Changes at the interface of a 70-residue minibinder and a bacterial polymerase/histidinol phosphatase N-terminal domain-containing protein

The surface covered by the binder is built from target helices and the loops between them. It offers isoleucine, leucine and tyrosine side chains for packing, several threonines and a serine for hydrogen bonding, and both acidic and basic groups for charge pairing. The target is a polymerase/histidinol phosphatase N-terminal domain-containing protein from Bacteria, and the binder is a small protein of strands and helices. Both the structures and the effects described here are computed, not measured, so whether any of these sequences truly binds remains unknown.

Target sequence: MNTYELDIHTHTIASGHGSHATITDMAKAAAAKGLRLLGISDHGPATAGGGKPSYFRGLPQTPKKRLGIEMLYGAEANIMDNNGTLDLDDSILKHLDYTIASLHPAVKPPGTKAENTKAYIAAVKNPYVQIIGHCDDSRYPVDYHALITAAMQYHAVFEINAASLRPDGYRGDTRQNNLTIVHLCKHYHYPFLLSSDSHGTAQIGDFSVITELLQLADISKELILNSDYSLLKKFLNSTFLLC

Starting binder sequence: MKTEYHTVKLGENRSLKIKIEREDGKARVYAELFDNGKVYKYSAEFPEKLLDNFGDYEELLLYVQAVSDN

Folding the sequences together gives this model.
Amino acid sequence: MNTYELDIHTHTIASGHGSHATITDMAKAAAAKGLRLLGISDHGPATAGGGKPSYFRGLPQTPKKRLGIEMLYGAEANIMDNNGTLDLDDSILKHLDYTIASLHPAVKPPGTKAENTKAYIAAVKNPYVQIIGHCDDSRYPVDYHALITAAMQYHAVFEINAASLRPDGYRGDTRQNNLTIVHLCKHYHYPFLLSSDSHGTAQIGDFSVITELLQLADISKELILNSDYSLLKKFLNSTFLLC
Amino acid sequence: MKTEYHTVKLGENRSLKIKIEREDGKARVYAELFDNGKVYKYSAEFPEKLLDNFGDYEELLLYVQAVSDN
Repeated sequence: MNTYELDIHTHTIASGHGSHATITDMAKAAAAKGLRLLGISDHGPATAGGGKPSYFRGLPQTPKKRLGIEMLYGAEANIMDNNGTLDLDDSILKHLDYTIASLHPAVKPPGTKAENTKAYIAAVKNPYVQIIGHCDDSRYPVDYHALITAAMQYHAVFEINAASLRPDGYRGDTRQNNLTIVHLCKHYHYPFLLSSDSHGTAQIGDFSVITELLQLADISKELILNSDYSLLKKFLNSTFLLC
Repeated sequence: MKTEYHTVKLGENRSLKIKIEREDGKARVYAELFDNGKVYKYSAEFPEKLLDNFGDYEELLLYVQAVSDN
């Protein structure tokens, strides 16, 4: 078995860029890498070429096991404004296994630190959002102290995104931002998620660029949702009661 | 041009009719989904070779929905 059992931030051909892989291709790669669980989280419709609402409506009807791998079906929803608007309706999100909420320059240009922080906080107030996507992006300054407080309150976790840390990354200098994030998670004893952000099959489950950062911050496995399949499942099944 | 038809039962009150037209390296796929008394129609065109990468017709339906003309 891999040290980390799962990867749930991945992109198929339905994301409109960077991937030519079908869901079956992704599952084959995950199985070959020894993952127990794979999540599919294509970009929402505000991304050029991203999945249309009908795609996301169909995902809950799709087999939850492929090639011996447990499948989760989610979305990387685009944050559209500072007030909690996402590019997929709650009527769709409530049926997905999970939702990642992310800021992308082509959809919502960077604002001030206060504006970007407000945008993320408003997004995690949505009960169907469990993951704060690549908020280490240096193009979007963020008050991480304010954001982790909101994340804990609204049952969301930060992702540590491998694509942000790879040499060919385009999110600027993200290393210090990720150190700040993991130090805060350690301080509050609050878990976080490792994500490949693989566009296609090649980087599925590849968290190698994150390992050095985790060692520097002396992070224990109990804080890492990927280290225990049951830990992630309990987190996602822990209903934030929103009625 | 080569044409094929498939009918797939997806569950109680849920079925799928697929028509695939192949020409000049392209596939044109028409999907008709019957779901609890409602009918949904989707169509899309994409490179023919991609058809080999879908594990079943439900996955094909998902992709057609993702890139549909409708």

In the starting complex, helix 2 of the binder supplies much of the contact. Binder Glu59 hydrogen-bonds to target Thr22 and Thr24 and forms a salt bridge with target Arg66. Binder Leu62 packs against target Tyr55, Gly58, Leu59 and Thr62, while binder Tyr63 rests on target Ile13 and binder Ala66 on target Tyr55. Helix 1 and the loop after it add binder Leu50, Asn53 and Phe54, which all contact target Thr22, and binder Asp56, which pairs with target Arg66. On strand 2, binder Arg14 lies against target Gln61. Near the end of the chain, the backbones of binder Gln65 and Ser68 hydrogen-bond to target Ser54 and Lys52.

The first change is p.Glu23Lys, on strand 2 of the binder, where the glutamate makes no lasting contact with the target. The mutant is predicted to bind about as well as the parent sequence, which is kept. Lys23 finds no target partner either, so reversing the charge probably matters little this far from the interface.

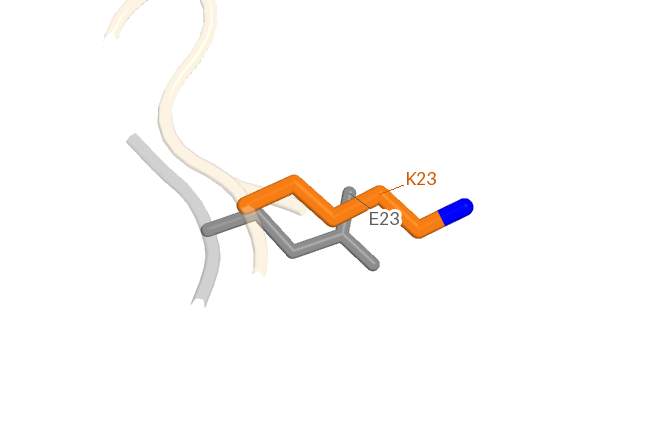
Close-up of p.Glu23Lys, with the old side chain in gray and the new one in orange; no target residue, which would be blue, is close enough to be drawn. These views use one predicted model apiece and draw its polar contacts as dashes; the text follows the consensus of the predictions, so the two can differ.

p.Tyr42Lys alters strand 4, where the binder's tyrosine only grazes target Ser54. The predicted effect on binding is neutral, and the parent sequence stays as it is. Lys42 grazes Ser54 in the same way. Both side chains are long, which may be why one can stand in for the other.

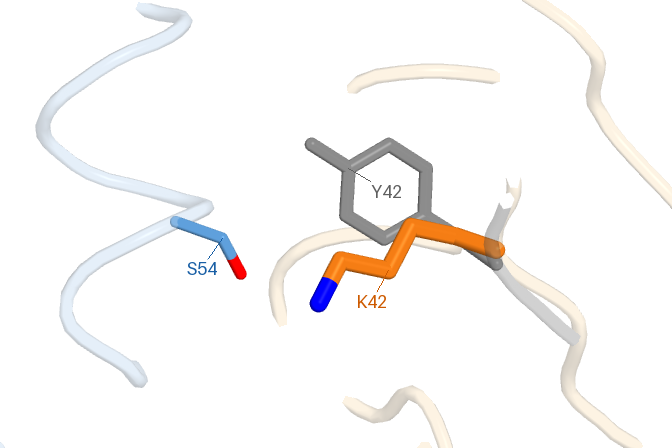
Close-up of p.Tyr42Lys beside target Ser54.

p.Gln65Met falls on helix 2. The binder's glutamine hydrogen-bonds through its backbone to target Ser54 and also packs against that residue. This mutant ranks higher than the parent sequence and replaces it, so Met65 is carried forward. The backbone bond and the packing both persist, while the salt bridge between binder Asp56 and target Arg66 disappears. The contacts therefore do not account for the gain; a plausible reason is that methionine, being nonpolar, is easier to bury than glutamine.

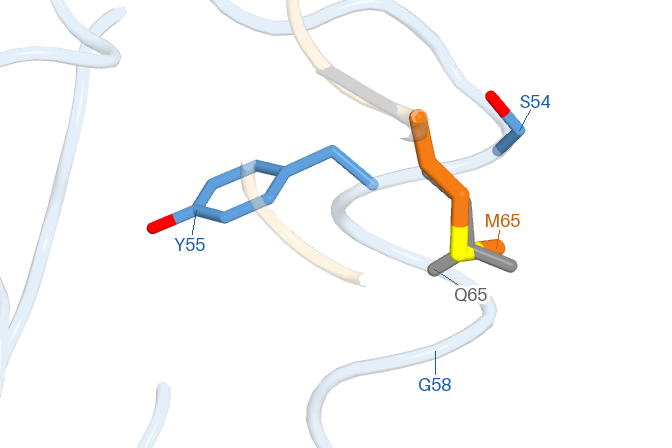
Close-up of p.Gln65Met with target Ser54, Tyr55 and Gly58.

p.Arg14Ser changes the strand 2 arginine, which in the new parent sequence both hydrogen-bonds to target Gln61 and packs against it. The change is predicted to weaken binding, and the parent sequence is retained. Ser14 has no steady contact with the target. The salt bridge from binder Asp56 to target Arg66 returns, but evidently does not make up the loss. Serine is probably too short to replace arginine here.

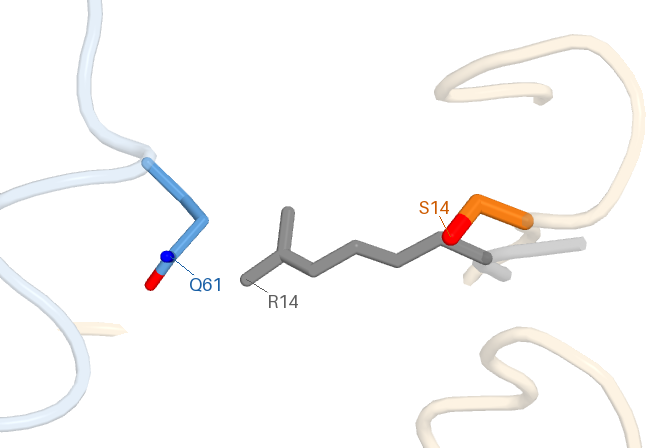
Close-up of p.Arg14Ser beside target Gln61.

p.Asn53Lys is a change near the end of helix 1. The binder's asparagine hydrogen-bonds through its backbone to target Thr22, packs on Thr22 and Asp25, and hydrogen-bonds to Asp25. Predicted binding is essentially unchanged, and the parent sequence stands. Lys53 keeps the backbone bond and the packing on Thr22, and forms a salt bridge with target Asp25. Opposite charges explain the new pairing, which seems merely to offset the contacts it replaces.

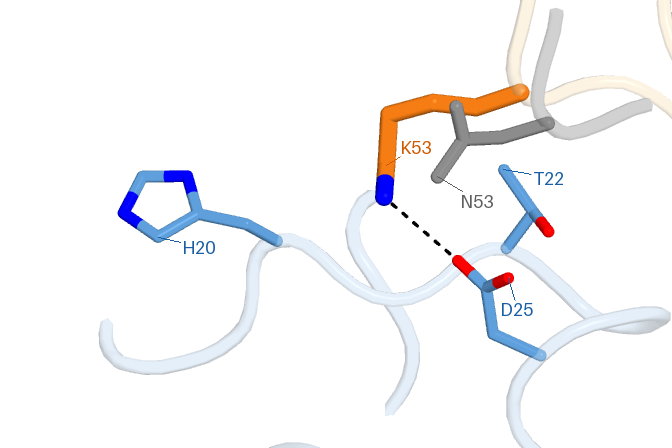
Close-up of p.Asn53Lys with target His20, Thr22 and Asp25.

The next mutant combines two changes, p.Arg14Lys and p.Leu50Gly. Binder Arg14 hydrogen-bonds to and packs on target Gln61, while binder Leu50, on helix 1, packs on target Ile13. Together the changes are predicted to weaken binding severely, so neither is kept. The modelled complex is too uncertain for new contacts to be read at either position. Glycine removes a nonpolar side chain that faces an isoleucine, a likely source of harm, but this mutant alone cannot divide the blame.

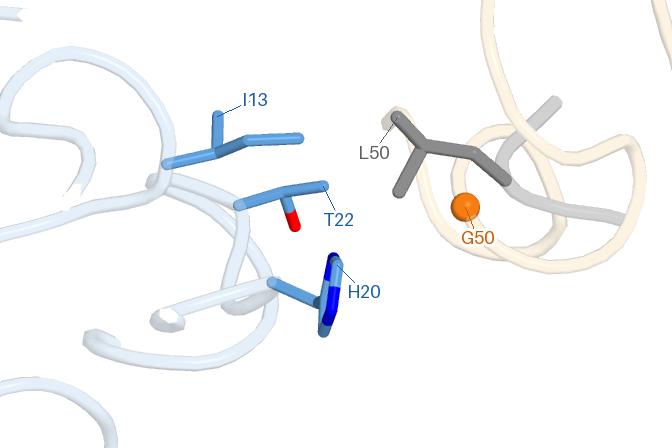
Close-up of p.Leu50Gly with target Ile13, His20 and Thr22.

p.Arg14Val returns to strand 2 by itself, again replacing the arginine that bonds to and packs on target Gln61. The mutant ranks lower than the parent sequence, which continues unchanged. Val14 makes no steady contact with the target, even though the salt bridge between binder Asp56 and target Arg66 forms again. Valine is shorter than arginine and has no polar group in its side chain, so it likely can replace neither the reach nor the hydrogen bond.

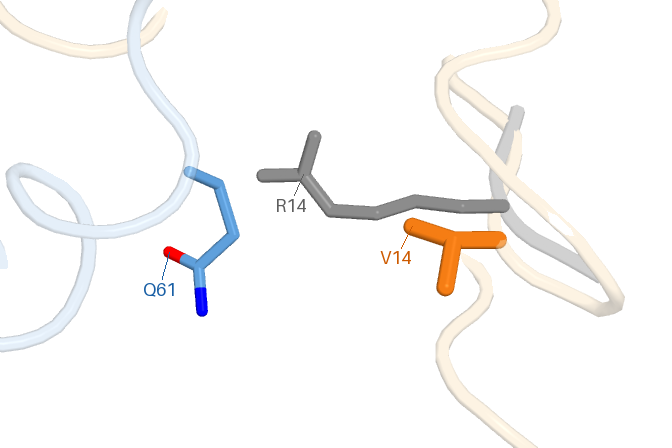
Close-up of p.Arg14Val beside target Gln61.

p.Arg14Lys tests one half of the earlier pair in isolation, with the same arginine contacts to target Gln61 at stake. It too is predicted to weaken binding, and Arg14 remains. Lys14 only brushes Gln61, which suggests that a positive charge is not enough at this position. The paired mutant fares worse still, so Gly50 probably adds damage of its own, although it is never tested alone.

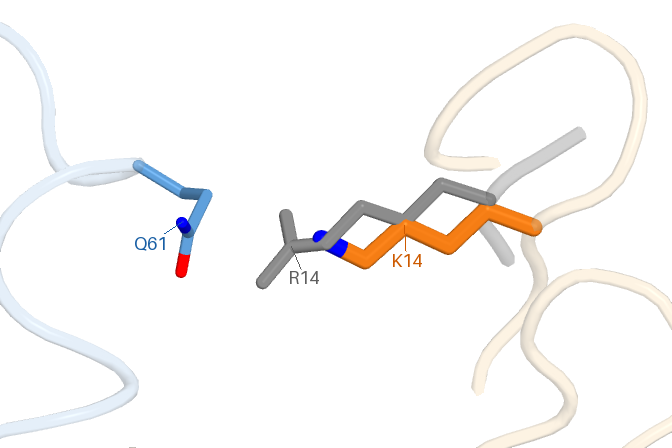
Close-up of p.Arg14Lys beside target Gln61.

p.Tyr42Ser revisits strand 4, where the binder's tyrosine has its slight contact with target Ser54. Here the predicted loss of binding is large, and the parent sequence is kept. No reliable placement emerges for the mutant, so its contacts cannot be described. Losing so light a touch does not explain so large an effect. Since lysine is tolerated at this position, the small size of serine is a likelier culprit than the loss of the aromatic ring.

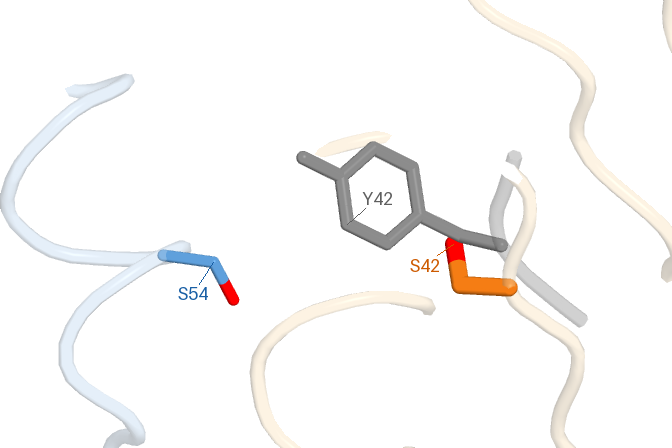
Close-up of p.Tyr42Ser beside target Ser54.

p.Asn53Ser shortens the helix 1 residue that bonds through its backbone to target Thr22, packs on Thr22 and Asp25, and hydrogen-bonds to Asp25. The mutant ranks level with the parent sequence, which is not replaced. Ser53 retains the backbone bond and the packing on Thr22 but loses Asp25. The contact with Asp25 therefore appears to contribute little to predicted binding.

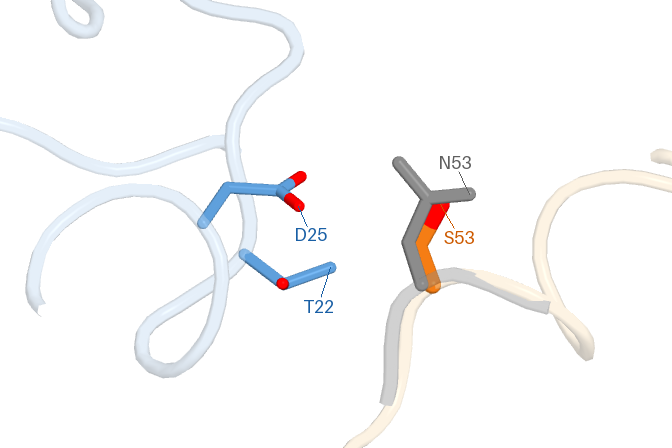
Close-up of p.Asn53Ser with target Thr22 and Asp25.

p.Glu58Leu is on helix 2, where the binder's glutamate lightly touches target Gln61, Thr62 and Pro63. The change is predicted to weaken binding, so Glu58 stays. Leu58 has only a light touch on Gln61. Elsewhere the binder gains contacts: Asp56 pairs with target Arg66, and Tyr63 hydrogen-bonds to and packs on target Thr12. These do not rescue the mutant. Leucine, with neither charge nor hydrogen-bonding groups in its side chain, may simply suit this partly polar patch less well.

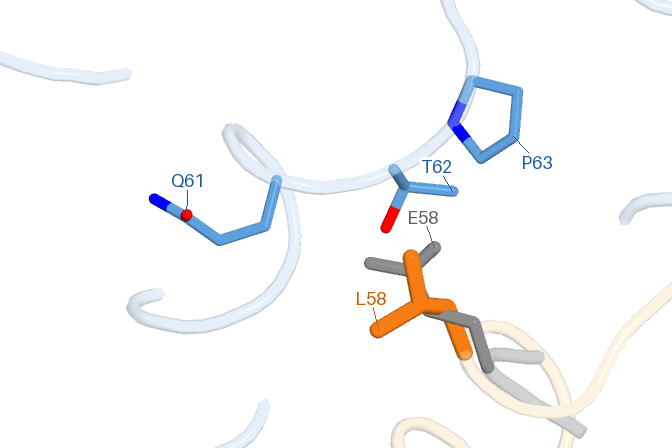
Close-up of p.Glu58Leu with target Gln61, Thr62 and Pro63.

p.Phe54Asp affects the loop after helix 1, where the binder's phenylalanine packs on target Thr22. Predicted binding falls sharply, and the parent sequence is retained. The model gives no dependable position for the mutant on the target. A small, charged aspartate cannot supply the broad nonpolar surface of phenylalanine, which is the probable reason for the drop.

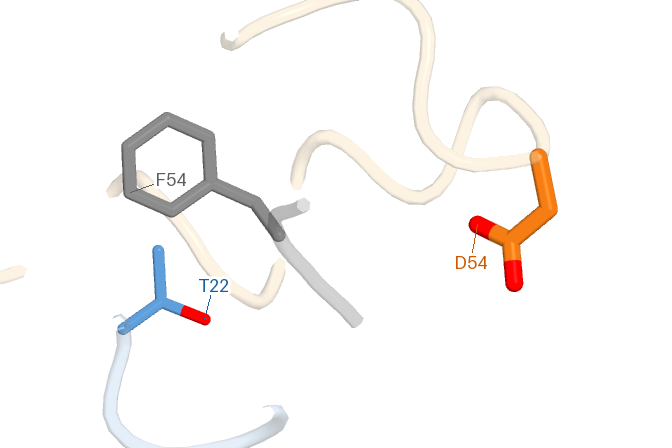
Close-up of p.Phe54Asp beside target Thr22, with the mutant laid onto the pose of the earlier design.

p.Glu59Asp shortens an acidic side chain on helix 2. In the parent sequence, the glutamate hydrogen-bonds to the backbone of target Ile23 and Thr24, packs on both, makes a further hydrogen bond to Thr24 and forms a salt bridge with target Arg66. The mutant is predicted to strengthen binding and becomes the parent sequence. Asp59 keeps the salt bridge and the bond to the backbone of Thr24, hydrogen-bonds to Thr22 and Thr24, and packs on Thr22. Nearby, binder Arg14 now bonds to the backbone of target Gln61, Leu50 packs on His20 and Asp56 hydrogen-bonds to Thr24, whereas Asn53 gives up its bonds to Thr22 and Asp25. The shorter acid probably fits better while preserving the negative charge that Arg66 attracts.

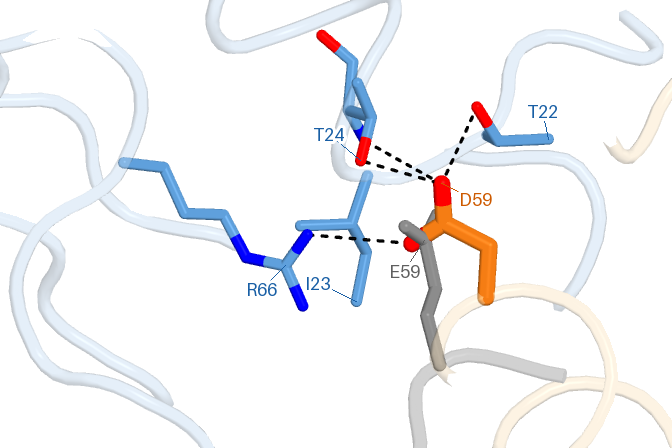
Close-up of p.Glu59Asp with target Thr22, Ile23, Thr24 and Arg66.

p.Asp35Gln is on strand 3, where the binder's aspartate just reaches target Gln61. The mutant ranks above the parent sequence and takes its place, now carrying Gln35 with Asp59 and Met65. Gln35 packs on target Gln61. Its longer, uncharged side chain likely covers the neutral target glutamine better than aspartate does.

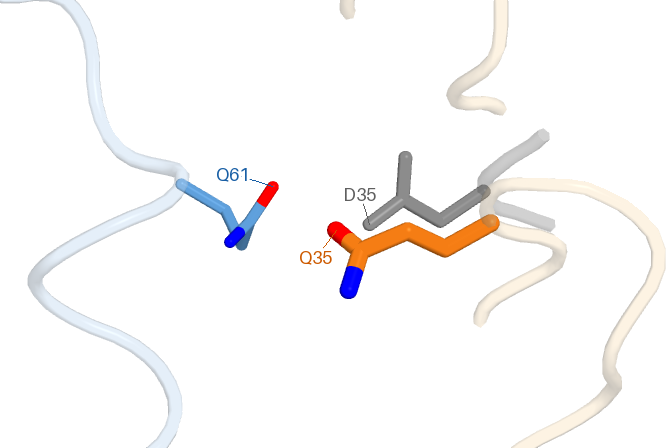
Close-up of p.Asp35Gln beside target Gln61.

Two changes then come together, p.Asp56Glu in the loop before helix 2 and p.Ser68Asn near the end of the chain. Binder Asp56 hydrogen-bonds to target Thr24, and binder Ser68 bonds through its backbone to target Lys52. The pair is predicted to strengthen binding, and both changes enter the parent sequence. Yet Glu56 only skims Thr24, Asn68 simply keeps the backbone bond, and contacts from binder Arg14, Glu58 and Met65 to target Gln61, Thr62 and Tyr55 are lost. The contacts do not explain the improvement, nor can it be assigned to either change.

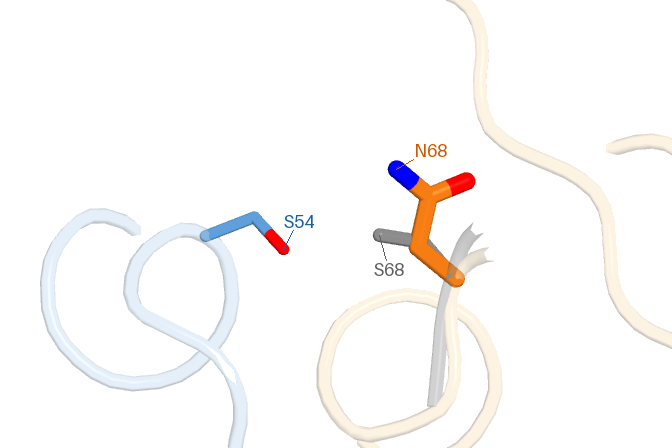
Close-up of p.Ser68Asn with target Ser54.

p.Asn53Tyr places an aromatic residue on helix 1, where the asparagine now has only faint contacts with target Ile13, His20, Thr22 and Asp25. The mutant is predicted to bind about as well as the parent sequence and is not carried forward. Tyr53 hydrogen-bonds to and packs on target His20, while binder Phe54 gains packing on Ile13 and Met65 gains packing on Tyr55 and Gly58. Why these additions bring no predicted benefit is not evident from the contacts.

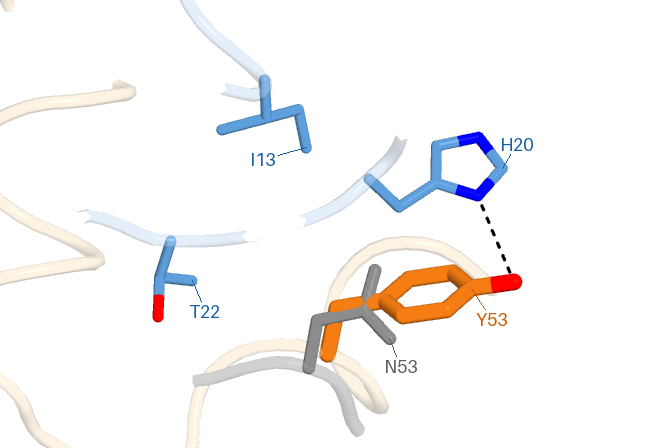
Close-up of p.Asn53Tyr with target Ile13, His20 and Thr22.

p.Asp59Gly removes the helix 2 acid that hydrogen-bonds to target Thr22 and Thr24, packs on Thr22 and forms a salt bridge with target Arg66. Predicted binding is far weaker, and Asp59 is kept. The binder settles in a different pose, with Gly59 lightly touching target Lys52, Ser54 and Tyr55. Glycine has no side chain to bond with the threonines or pair with the arginine, which probably costs the binder its original placement.

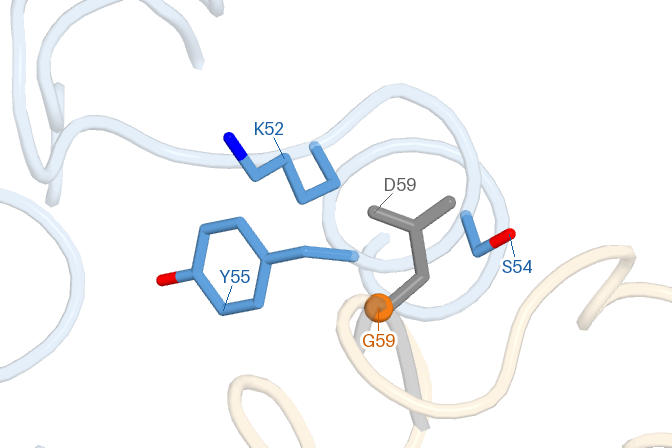
Close-up of p.Asp59Gly with target Lys52, Ser54 and Tyr55, with the old binder laid onto the new pose.

p.His6Gln changes strand 1, at a binder histidine with no steady target contact. The mutant shows no clear predicted advantage or disadvantage, and His6 remains. Gln6 has no steady contact either, although binder Met65 gains packing on target Gly58. As at position 23, the side chain is probably too remote to matter much.

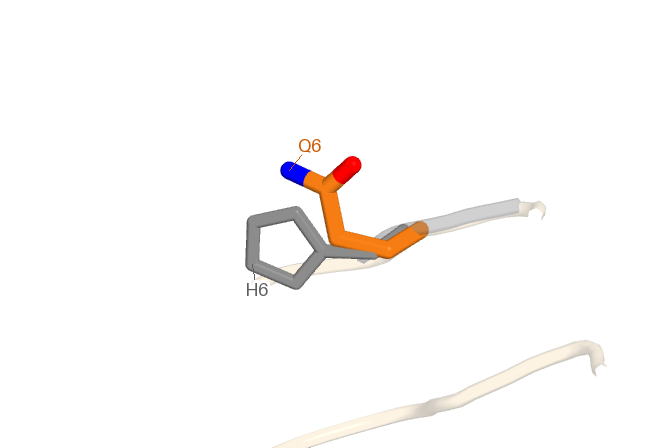
Close-up of p.His6Gln; no target residue is close enough to be drawn.

The best sequence overall is thus the one that carries p.Asp35Gln, p.Asp56Glu, p.Glu59Asp, p.Gln65Met and p.Ser68Asn. It ranks far above the starting binder in predicted binding, and its modelled interface is confident.

Final binder sequence: MKTEYHTVKLGENRSLKIKIEREDGKARVYAELFQNGKVYKYSAEFPEKLLDNFGEYEDLLLYVMAVNDN

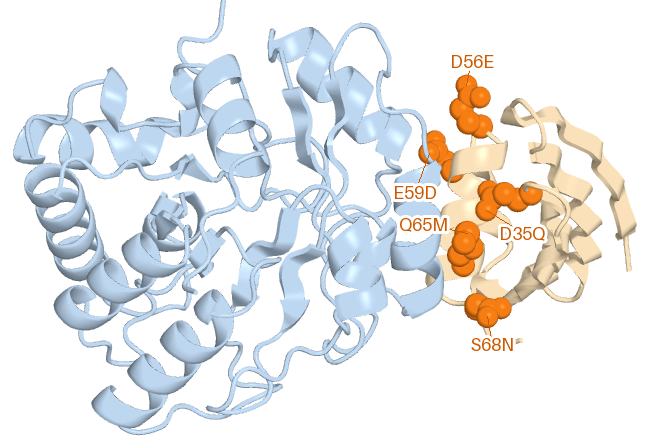
The whole final complex, with the target in pale blue, the binder in pale orange and the side chains that differ from the start as orange spheres.

For this target, the predictions favor a short acid at binder position 59, within reach of target Thr22, Thr24 and Arg66. Aspartate ranks above glutamate there, and glycine is to be avoided. Beside it, the predictions favor a large aromatic residue at position 54 against Thr22, not an acid. Leucine at position 50 packs on Ile13 and His20 in the final model; glycine there looks risky, though it is tested only alongside a second change.

Around target Gln61, the predictions favor arginine at position 14 over serine, valine or lysine, and glutamine over aspartate at position 35. Glutamate suits position 58 better than leucine. Methionine is preferred to glutamine at position 65, where the backbone also bonds to Ser54. At position 42, tyrosine and lysine are predicted to serve equally well, but serine is to be avoided.

Position 53 is permissive: asparagine, lysine, serine and tyrosine all perform alike, so added contacts there promise little. Positions 6 and 23 lie away from the target and also tolerate the changes tried. Glutamate at 56 and asparagine at 68 are favored as a pair, with their separate contributions unresolved. Overall, the predictions reward side chains matched in size and charge to their target neighbors more reliably than a simple increase in contacts.